# Reading a nanobody interface through its replacements

The target, a bacterial dinitrogenase iron-molybdenum cofactor biosynthesis domain-containing protein: MNPLIAVTSQNRKTVTSHAGLCRKFWLYPIENGMPGERRLVELAKDESFRATPGGLPAALTGITAFISQGMGQGMLMRLQRMGVQGWITAEADPDAAVQAFLRGEASAQPEEHGPEQDHDHEDEDED

The starting binder, a nanobody: QVQLQESGGGLVQAGGSLRLSCAASRSIDSLGIVNWYRQPPGMQRELVATILNGVVTKYADSVKGRFTISRDRARNTVYLQMNSLKPEDTGVYYCNAYQYSPVRLSADEYWGQGTQVTVSS

Modelled complex:
């Protein structure tokens, strides 16, 4: 099975700054060391990371790496438990992020202070 | 020219262990995708394991649970730890790597010359 890389891209054009609420991803199969044709996937509302605690959303089944411009330690640990490498990129372009990963570049460090707090209002008008 | 160097092969009794190393020459700064292949006597070369930027992505079914591929980033070296070796693991082991070039939109492929592993019964 060829490696499959997910890149967060909520706006479908750039890599998303924070992975946790992203529901749109470019999936890149890797064939003979090169990125293949990417495809866009979108999580259903009941498939979000929040709706699938401790696991991967079904649309991301089979990924081996998960790329974003930022993610917290909790997401990295969750991915690691699923056998998925979280990888933090400085690149804004999804293709460039995958290319950097394929070149063997090291991940950037996770944020020391989470961009979202412990979810006083994480999702809407209630919190 | 860039060369991959395998080392660590040899003769070992069944049940034993060997650790293979794959290192690039000084002309490659980093390796993105590294494979181990093996060629048993009189047979075709077959994929054994793959590591992509530190992530293990494949083991051949015949080696799962016995072999472990890993990367030492500081030394830019990929290892294949082979435990519980069997006579059918005998063969020439080759390191293969791809380094993607975004400028050329292509992957440069590199092969080592191979290292012999012989497992006696």
């Amino acid at each position: 099975m060829n490696p499959l890389i997910a890149v967060t891209s909520q706006n479908r054009k750039t890599v998303t700054s924070h992975a946790g609420l992203c529901r749109k991803f470019w999936l890149y199969p890797i064939e003979n060391g090169m990125p293949g044709e990417r495809r866009l996937v979108e999580l259903a509302k009941d498939e979000s990371f929040r709706a699938t605690p401790g696991g991967l959303p079904a649309a991301l089944t089979g990924i081996t790496a998960f790329i974003s411009q930022g993610m917290g330690q909790g997401m990295l640990m969750r991915l690691q438990r699923m056998g998925v490498q979280g990888w933090i990129t400085a690149e804004a372009d999804p293709d460039a992020a995958v290319q950097a990963f394929l070149r063997g570049e090291a991940s950037a460090q996770p944020e020391e202070h989470g961009p979202e707090q412990d979810h006083d209002h994480e999702d809407e008008d209630e919190d | 020219q860039v060369q991959l160097q395998e080392s660590g092969g040899g003769l070992v009794q069944a049940g034993g262990s060997l650790r293979l190393s794959c290192a690039a020459s000084r002309s490659i700064d980093s390796l993105g995708i590294v494979n181990w292949y093996r060629q048993p006597p009189g047979m075709q070369r077959e994929l054994v394991a793959t590591i992509l930027n530190g992530v293990v992505t494949k083991y051949a079914d015949s080696v799962k649970g016995r072999f472990t591929i890993s990367r030492d980033r500081a030394r830019n070296t990929v290892y294949l730890q082979m435990n519980s070796l069997k006579p059918e693991d005998t063969g020439v082991y080759y390191c293969n790597a791809y380094q993607y070039s975004p400028v050329r939109l292509s992957a440069d492929e590199y092969w080592g010359q191979g290292t012999q592993v012989t497992v006696s019964s």

The target site combines a loop around N32 to P35, a helix carrying Q99, F101, L102 and R103, the following loop from G104 to A106, and nearby P3 and Q85. The nanobody meets it mainly through its three binding loops, CDR1, CDR2 and CDR3. Numbering is sequential along each chain, not by an antibody scheme.

All structures and binding effects here are computed predictions, and none has been measured. Each design is compared with the baseline, the best design so far, which is initially the starting binder. Replacements are always in the binder.

## Design 1

What does S30→H + S106→T, in CDR1 and CDR3, do?

Result: Predicted affinity is about the same. Binder S30 hydrogen-bonds to the backbone of target R103, whereas histidine only grazes R103 and G104. At binder position 106, serine and threonine both just brush target M34. The baseline stays.

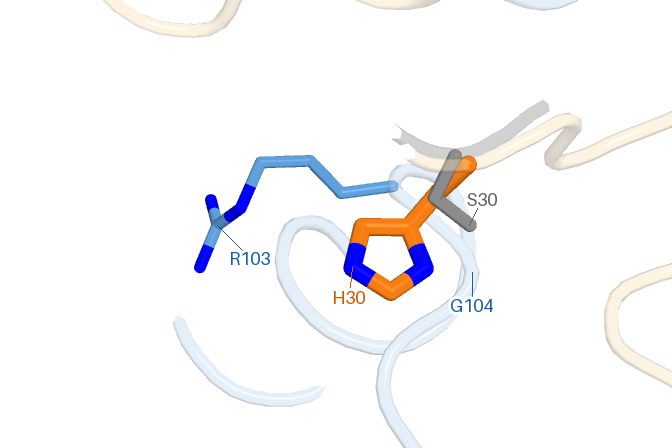
S30→H beside target R103 and G104, with the old side chain gray, the new one orange and target residues blue. Dashes in these pictures mark polar contacts in a single prediction; the text counts only contacts that most of the models share.

## Design 2

How does I33→L in CDR1 fare?

Result: The predicted effect is neutral. Isoleucine rests against target G33, while its isomer leucine lightly touches target P3, I30 and G33. Broader but looser contact seems an even trade, and isoleucine remains.

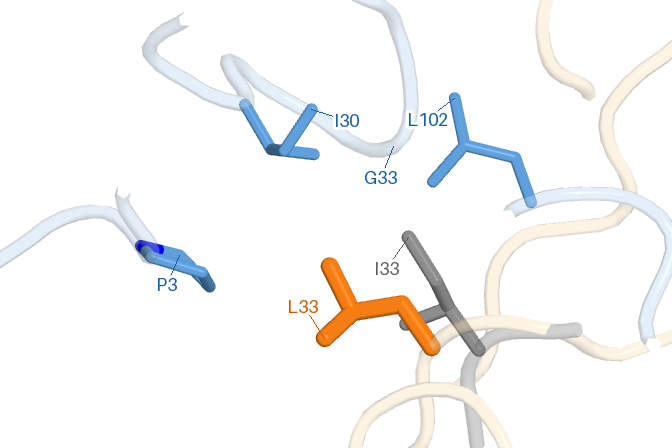
I33→L near target P3, I30, G33 and L102.

## Design 3

What about I33→H at the same position?

Result: This is a large predicted loss. Isoleucine lies against target G33, but the histidine design cannot be placed reliably. A rigid, polar ring probably suits this largely nonpolar patch poorly.

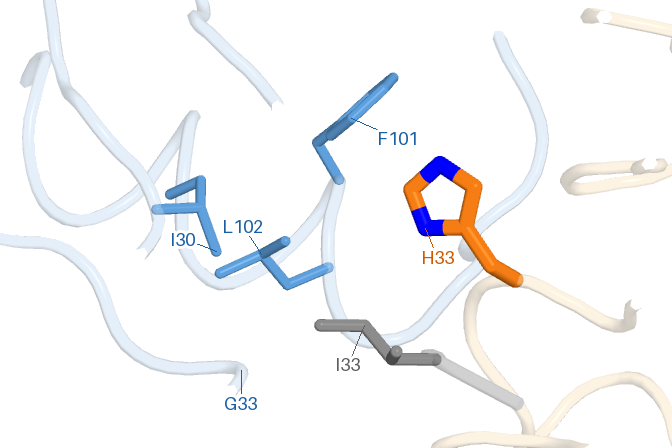
I33→H near target I30, G33, F101 and L102.

## Design 4

What follows from T57→P in CDR2 + A107→S in CDR3?

Result: Predicted affinity decreases, and the binding arrangement becomes uncertain. In the baseline, binder T57 skims target P3, and binder A107 sits against target G33 and M34. Proline may strain the backbone, or serine may be too polar beside methionine. The pairing leaves the cause open.

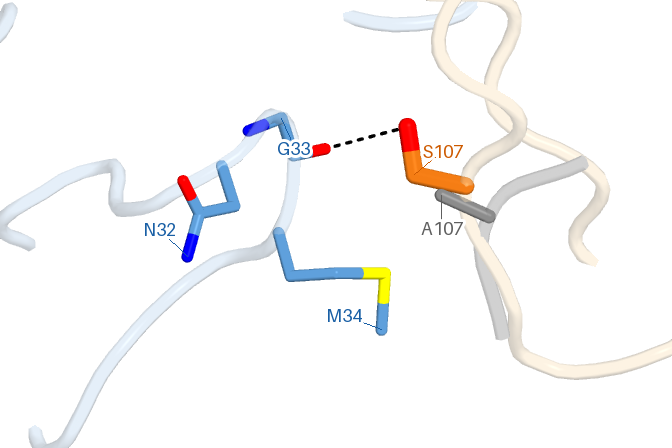
A107→S beside target N32, G33 and M34.

## Design 5

How does the binder respond to L31→I in CDR1 + Y100→K in CDR3?

Result: The predicted effect is negative, with no dependable placement. Binder L31 only grazes target R103 and G104, but Y100 lies across target M34, P35, Q99 and L102. Trading that ring for a flexible, charged chain is the likelier cause, though it is not tested alone.

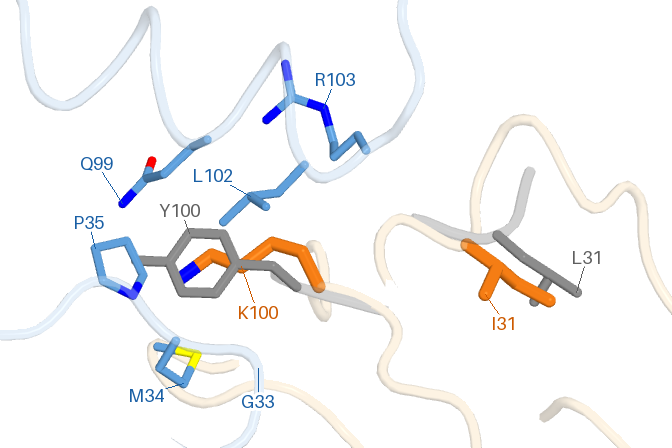
Y100→K + L31→I with target G33, M34, P35, Q99, L102 and R103.

## Design 6

Does L105→M in CDR3 matter?

Result: Predicted affinity holds roughly level. Leucine brushes target M34 and Q99, and methionine brushes only M34. Such marginal contact may explain why either nonpolar chain serves. The starting binder remains the baseline.

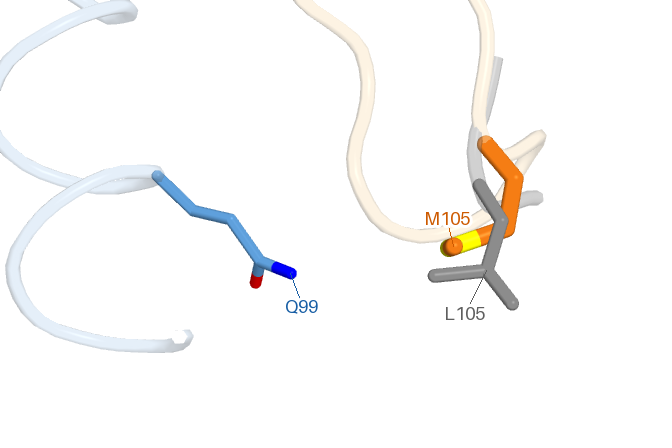
L105→M near target Q99.

## Design 7

What happens with G54→E in CDR2?

Result: Predicted affinity increases greatly. Glycine scarcely reaches target Q85, whereas E54 settles against it and hydrogen-bonds to it through its own backbone. Neighboring binder N53 also gains a hydrogen bond and close contact with Q85. The benefit may come from a better-seated loop, since no salt bridge appears. This design becomes the baseline.

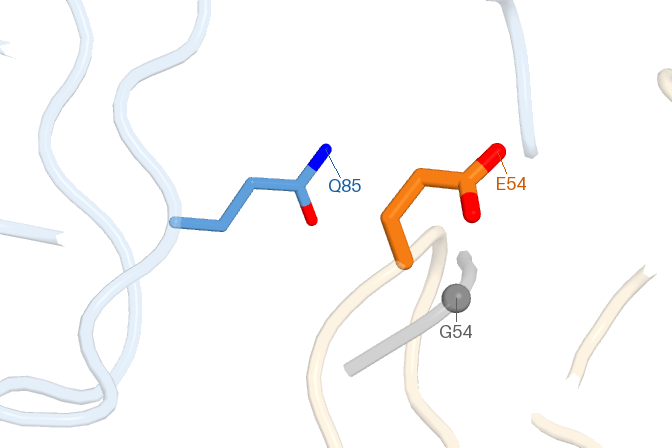
G54→E beside target Q85.

## Design 8

What is the effect of L52→Y in CDR2 + P102→L in CDR3?

Result: The predicted effect is strongly negative, and no trustworthy arrangement emerges. In the baseline, binder L52 fits against target P3 and F101, and binder P102 against target R103. Tyrosine may crowd the nonpolar patch, and losing proline may loosen CDR3, but their effects cannot be separated.

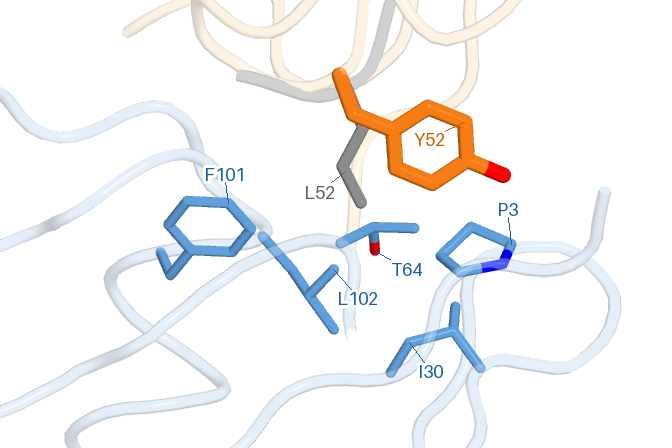
L52→Y near target P3, I30, T64, F101 and L102.

## Design 9

How does G32→T in CDR1 + Y98→F in CDR3 compare?

Result: The pair gives a predicted loss. Where glycine only skims the helix end, binder T32 contacts target L102 and hydrogen-bonds to the backbone of L102 and G104. F98 keeps tyrosine's contacts with target N32 and G33. However, binder L52 loses target P3, and N53 loses target G104 and its bond to the E105 backbone. The new bonds may come at CDR2's expense.

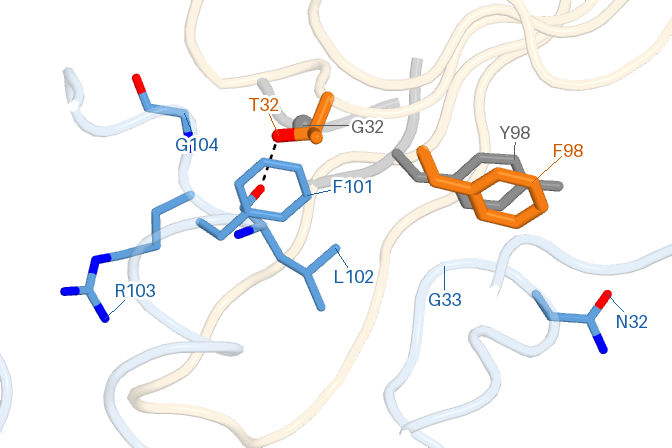
G32→T + Y98→F with target N32, G33 and F101 to G104.

## Design 10

What does T50→I in CDR2 + Y100→F in CDR3 bring?

Result: Predicted affinity falls. Neither residue at binder position 50 makes lasting target contact. F100 retains target M34, P35 and Q99 but loses L102. Tyrosine's hydroxyl may help seat the ring, although an indirect effect of I50 is also possible.

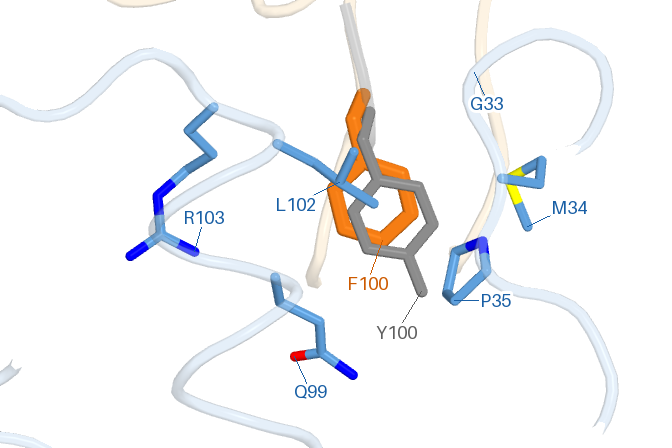
Y100→F near target G33, M34, P35, Q99, L102 and R103.

## Design 11

How does I33→T in CDR1 + Y100→W in CDR3 turn out?

Result: A large predicted loss follows, and the binder's position is unresolved. Baseline I33 lightly touches target I30 and G33, while Y100 spans target M34, P35, Q99 and L102. Threonine may be too short and polar, tryptophan too bulky, or both.

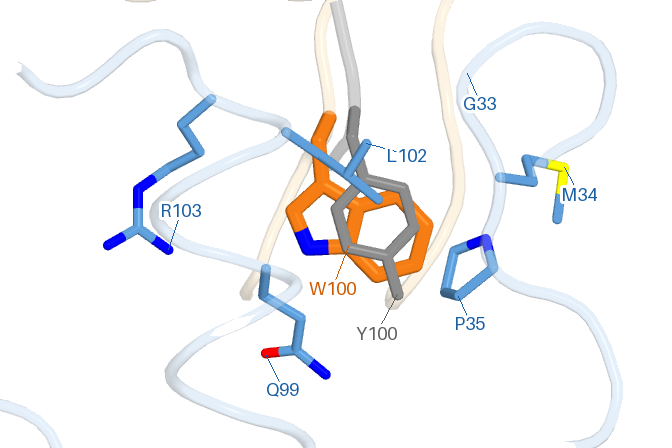
Y100→W near target G33, M34, P35, Q99, L102 and R103.

## Design 12

What comes of D29→S in CDR1?

Result: Predicted affinity is essentially unchanged. Neither side chain consistently reaches the target, so the charge here appears to matter little. The baseline keeps aspartate.

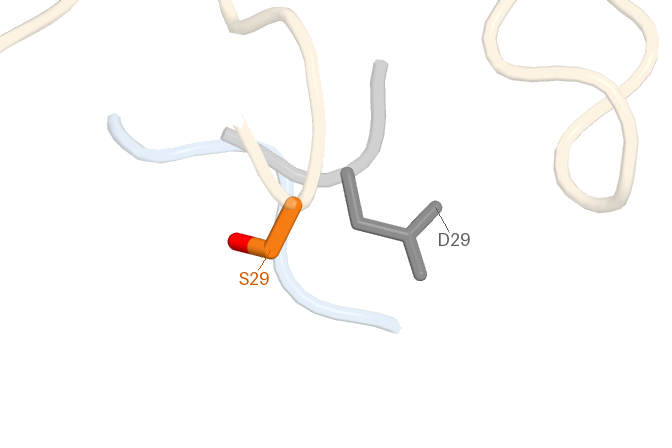
D29→S, with the old binder laid onto the new pose and no target residue close enough to draw.

## Design 13

Where does L31→E in CDR1 + E54→N in CDR2 lead?

Result: Predicted affinity decreases sharply, leaving no reliable placement. The pair adds charge where binder L31 grazes target R103 and G104, and shortens the residue that lies against and bonds to target Q85. Asparagine keeps a backbone able to make that bond, so glutamate's length may matter, but E31 could equally be responsible.

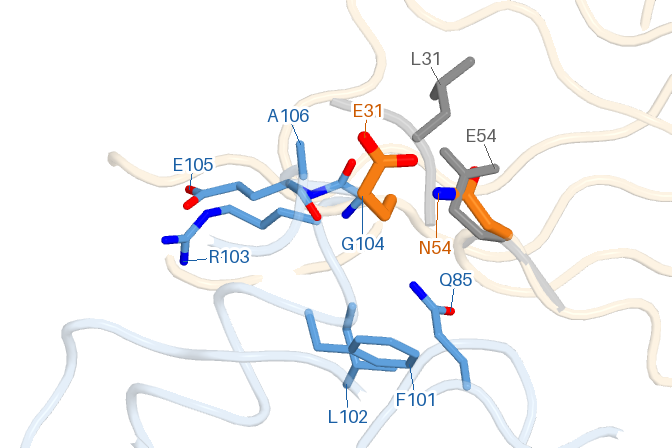
E54→N + L31→E, laid onto the earlier design's pose, with target Q85 and F101 to A106.

## Design 14

What does V55→G in CDR2 do?

Result: The predicted loss is large. Valine rests against target Q85, while glycine makes no sustained contact and the binder shifts. N53 loses its hold on Q85 and its bond to the target F101 backbone. New contacts, from binder I33, E54 and V56 to target L102, F101 and Q85 respectively, do not compensate. Valine probably braces the loop.

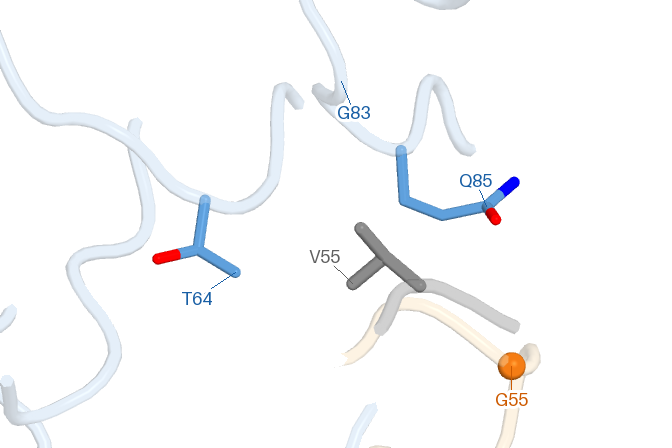
V55→G near target T64, G83 and Q85.

## Design 15

How does I33→M in CDR1 + V103→T in CDR3 fare?

Result: The predicted effect is positive. Where isoleucine only brushes target I30 and G33, methionine nestles against both and P3. Binder position 103 has no lasting contact either way. Y98 and Y100 gain hydrogen bonds to the backbone of target N32 and G33 respectively, although binder N53 and R73 loosen their hold on target G104 and E105.

Methionine's flexible, nonpolar reach plausibly helps, but T103 may contribute indirectly. Both replacements enter the baseline.

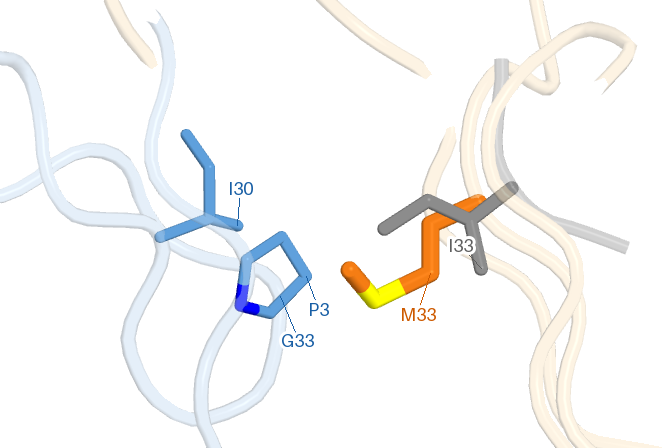
I33→M beside target P3, I30 and G33.

## Design 16

What is the effect of S30→T in CDR1?

Result: It brings a predicted gain. Serine in this baseline merely skims target L102 and R103, whereas threonine sits firmly against R103. Binder N53 regains target G104 and its bond to the E105 backbone, and R73 again bonds to the G104 backbone, although binder P102 loses R103. The added methyl group may steady this edge. T30 is carried forward.

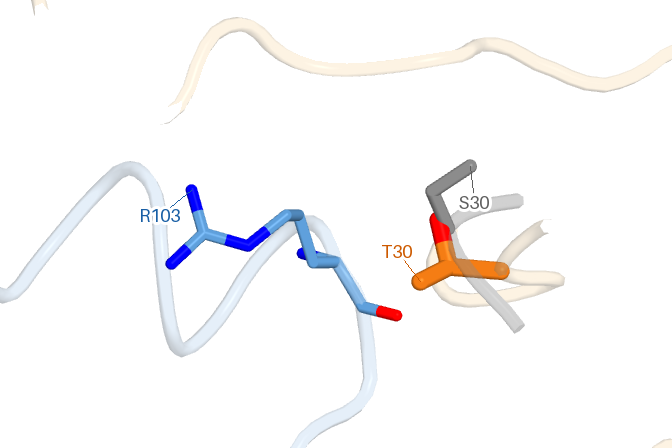
S30→T beside target R103.

## Design 17

What follows from V55→G + K58→L, both in CDR2?

Result: The predicted effect is strongly negative. Unlike lysine, L58 engages target M1, P3 and T64. But G55 only grazes target Q85, where valine contacts both Q85 and T64, and N53 again loses target G104 and E105. Design 14 suggests that removing valine could account for the loss, leaving leucine's own value unknown.

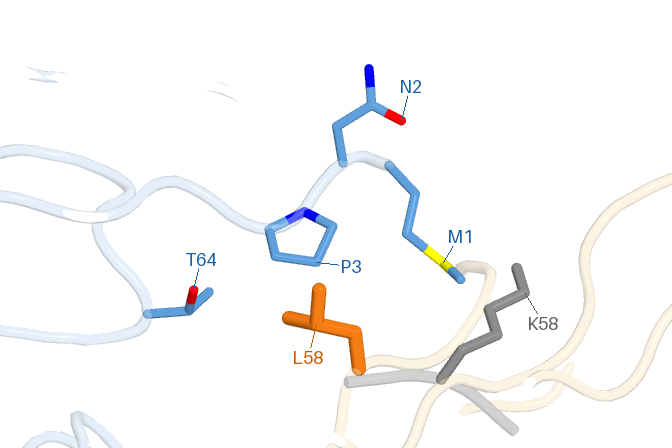
K58→L near target M1, N2, P3 and T64.

## Design 18

How does V34→I in CDR1 + L105→W in CDR3 compare?

Result: Predicted affinity decreases. Binder position 34 has no persistent target contact with either residue. L105 by now lies against target P35, D95 and Q99, and tryptophan adds Y28 and M34. Yet binder M33 loses target G33, and N53 loses its Q85 bond and G104 contact. The larger ring may displace other loops, or I34 may alter their support. The baseline stays.

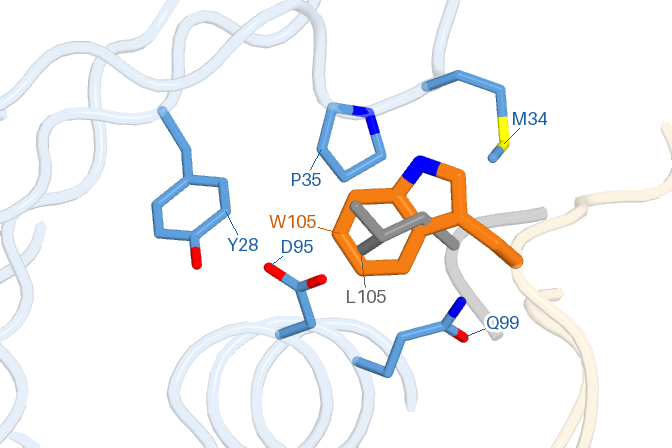
L105→W near target Y28, M34, P35, D95 and Q99.

## The overall best

Design 16 is the best, combining S30→T + I33→M + G54→E + V103→T. It shows a large predicted gain over the start, with a confidently modelled interface.

Its sequence: QVQLQESGGGLVQAGGSLRLSCAASRSIDTLGMVNWYRQPPGMQRELVATILNEVVTKYADSVKGRFTISRDRARNTVYLQMNSLKPEDTGVYYCNAYQYSPTRLSADEYWGQGTQVTVSS

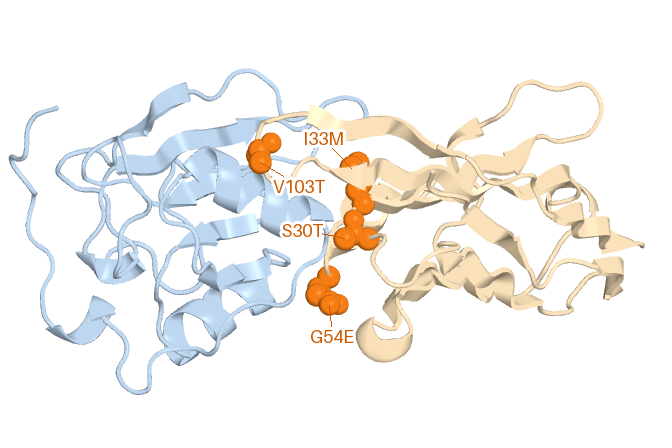
The final complex, with the target pale blue, the binder pale orange and side chains that differ from the start as orange spheres.

## What this target wants

The predictions favor a well-seated CDR2. Binder N53 provides hydrogen bonds to target Q85 and the backbone of F101 and E105, while E54 and compact, nonpolar V55 flank Q85. Aliphatic L52 covers target P3, F101 and L102, and framework R73 bonds to the target G104 backbone.

In CDR1, they favor small, branched threonine at position 30 against target R103, and a flexible, nonpolar chain at 33 near target G33. In CDR3, Y98 and Y100 supply both aromatic surface and hydrogen bonds to the backbone of target N32 and G33. Binder L105 and A107 add modest nonpolar contacts, and CDR3 backbone groups bond to target Q99.

The clearest things to avoid are histidine at binder position 33 and glycine at 55. Replacing Y100 also looks risky, though it is only tested in pairs. Added contacts bring no predicted benefit in the designs that also disturb N53's links to both Q85 and the loop after the helix, so each new contact should be weighed against what it displaces.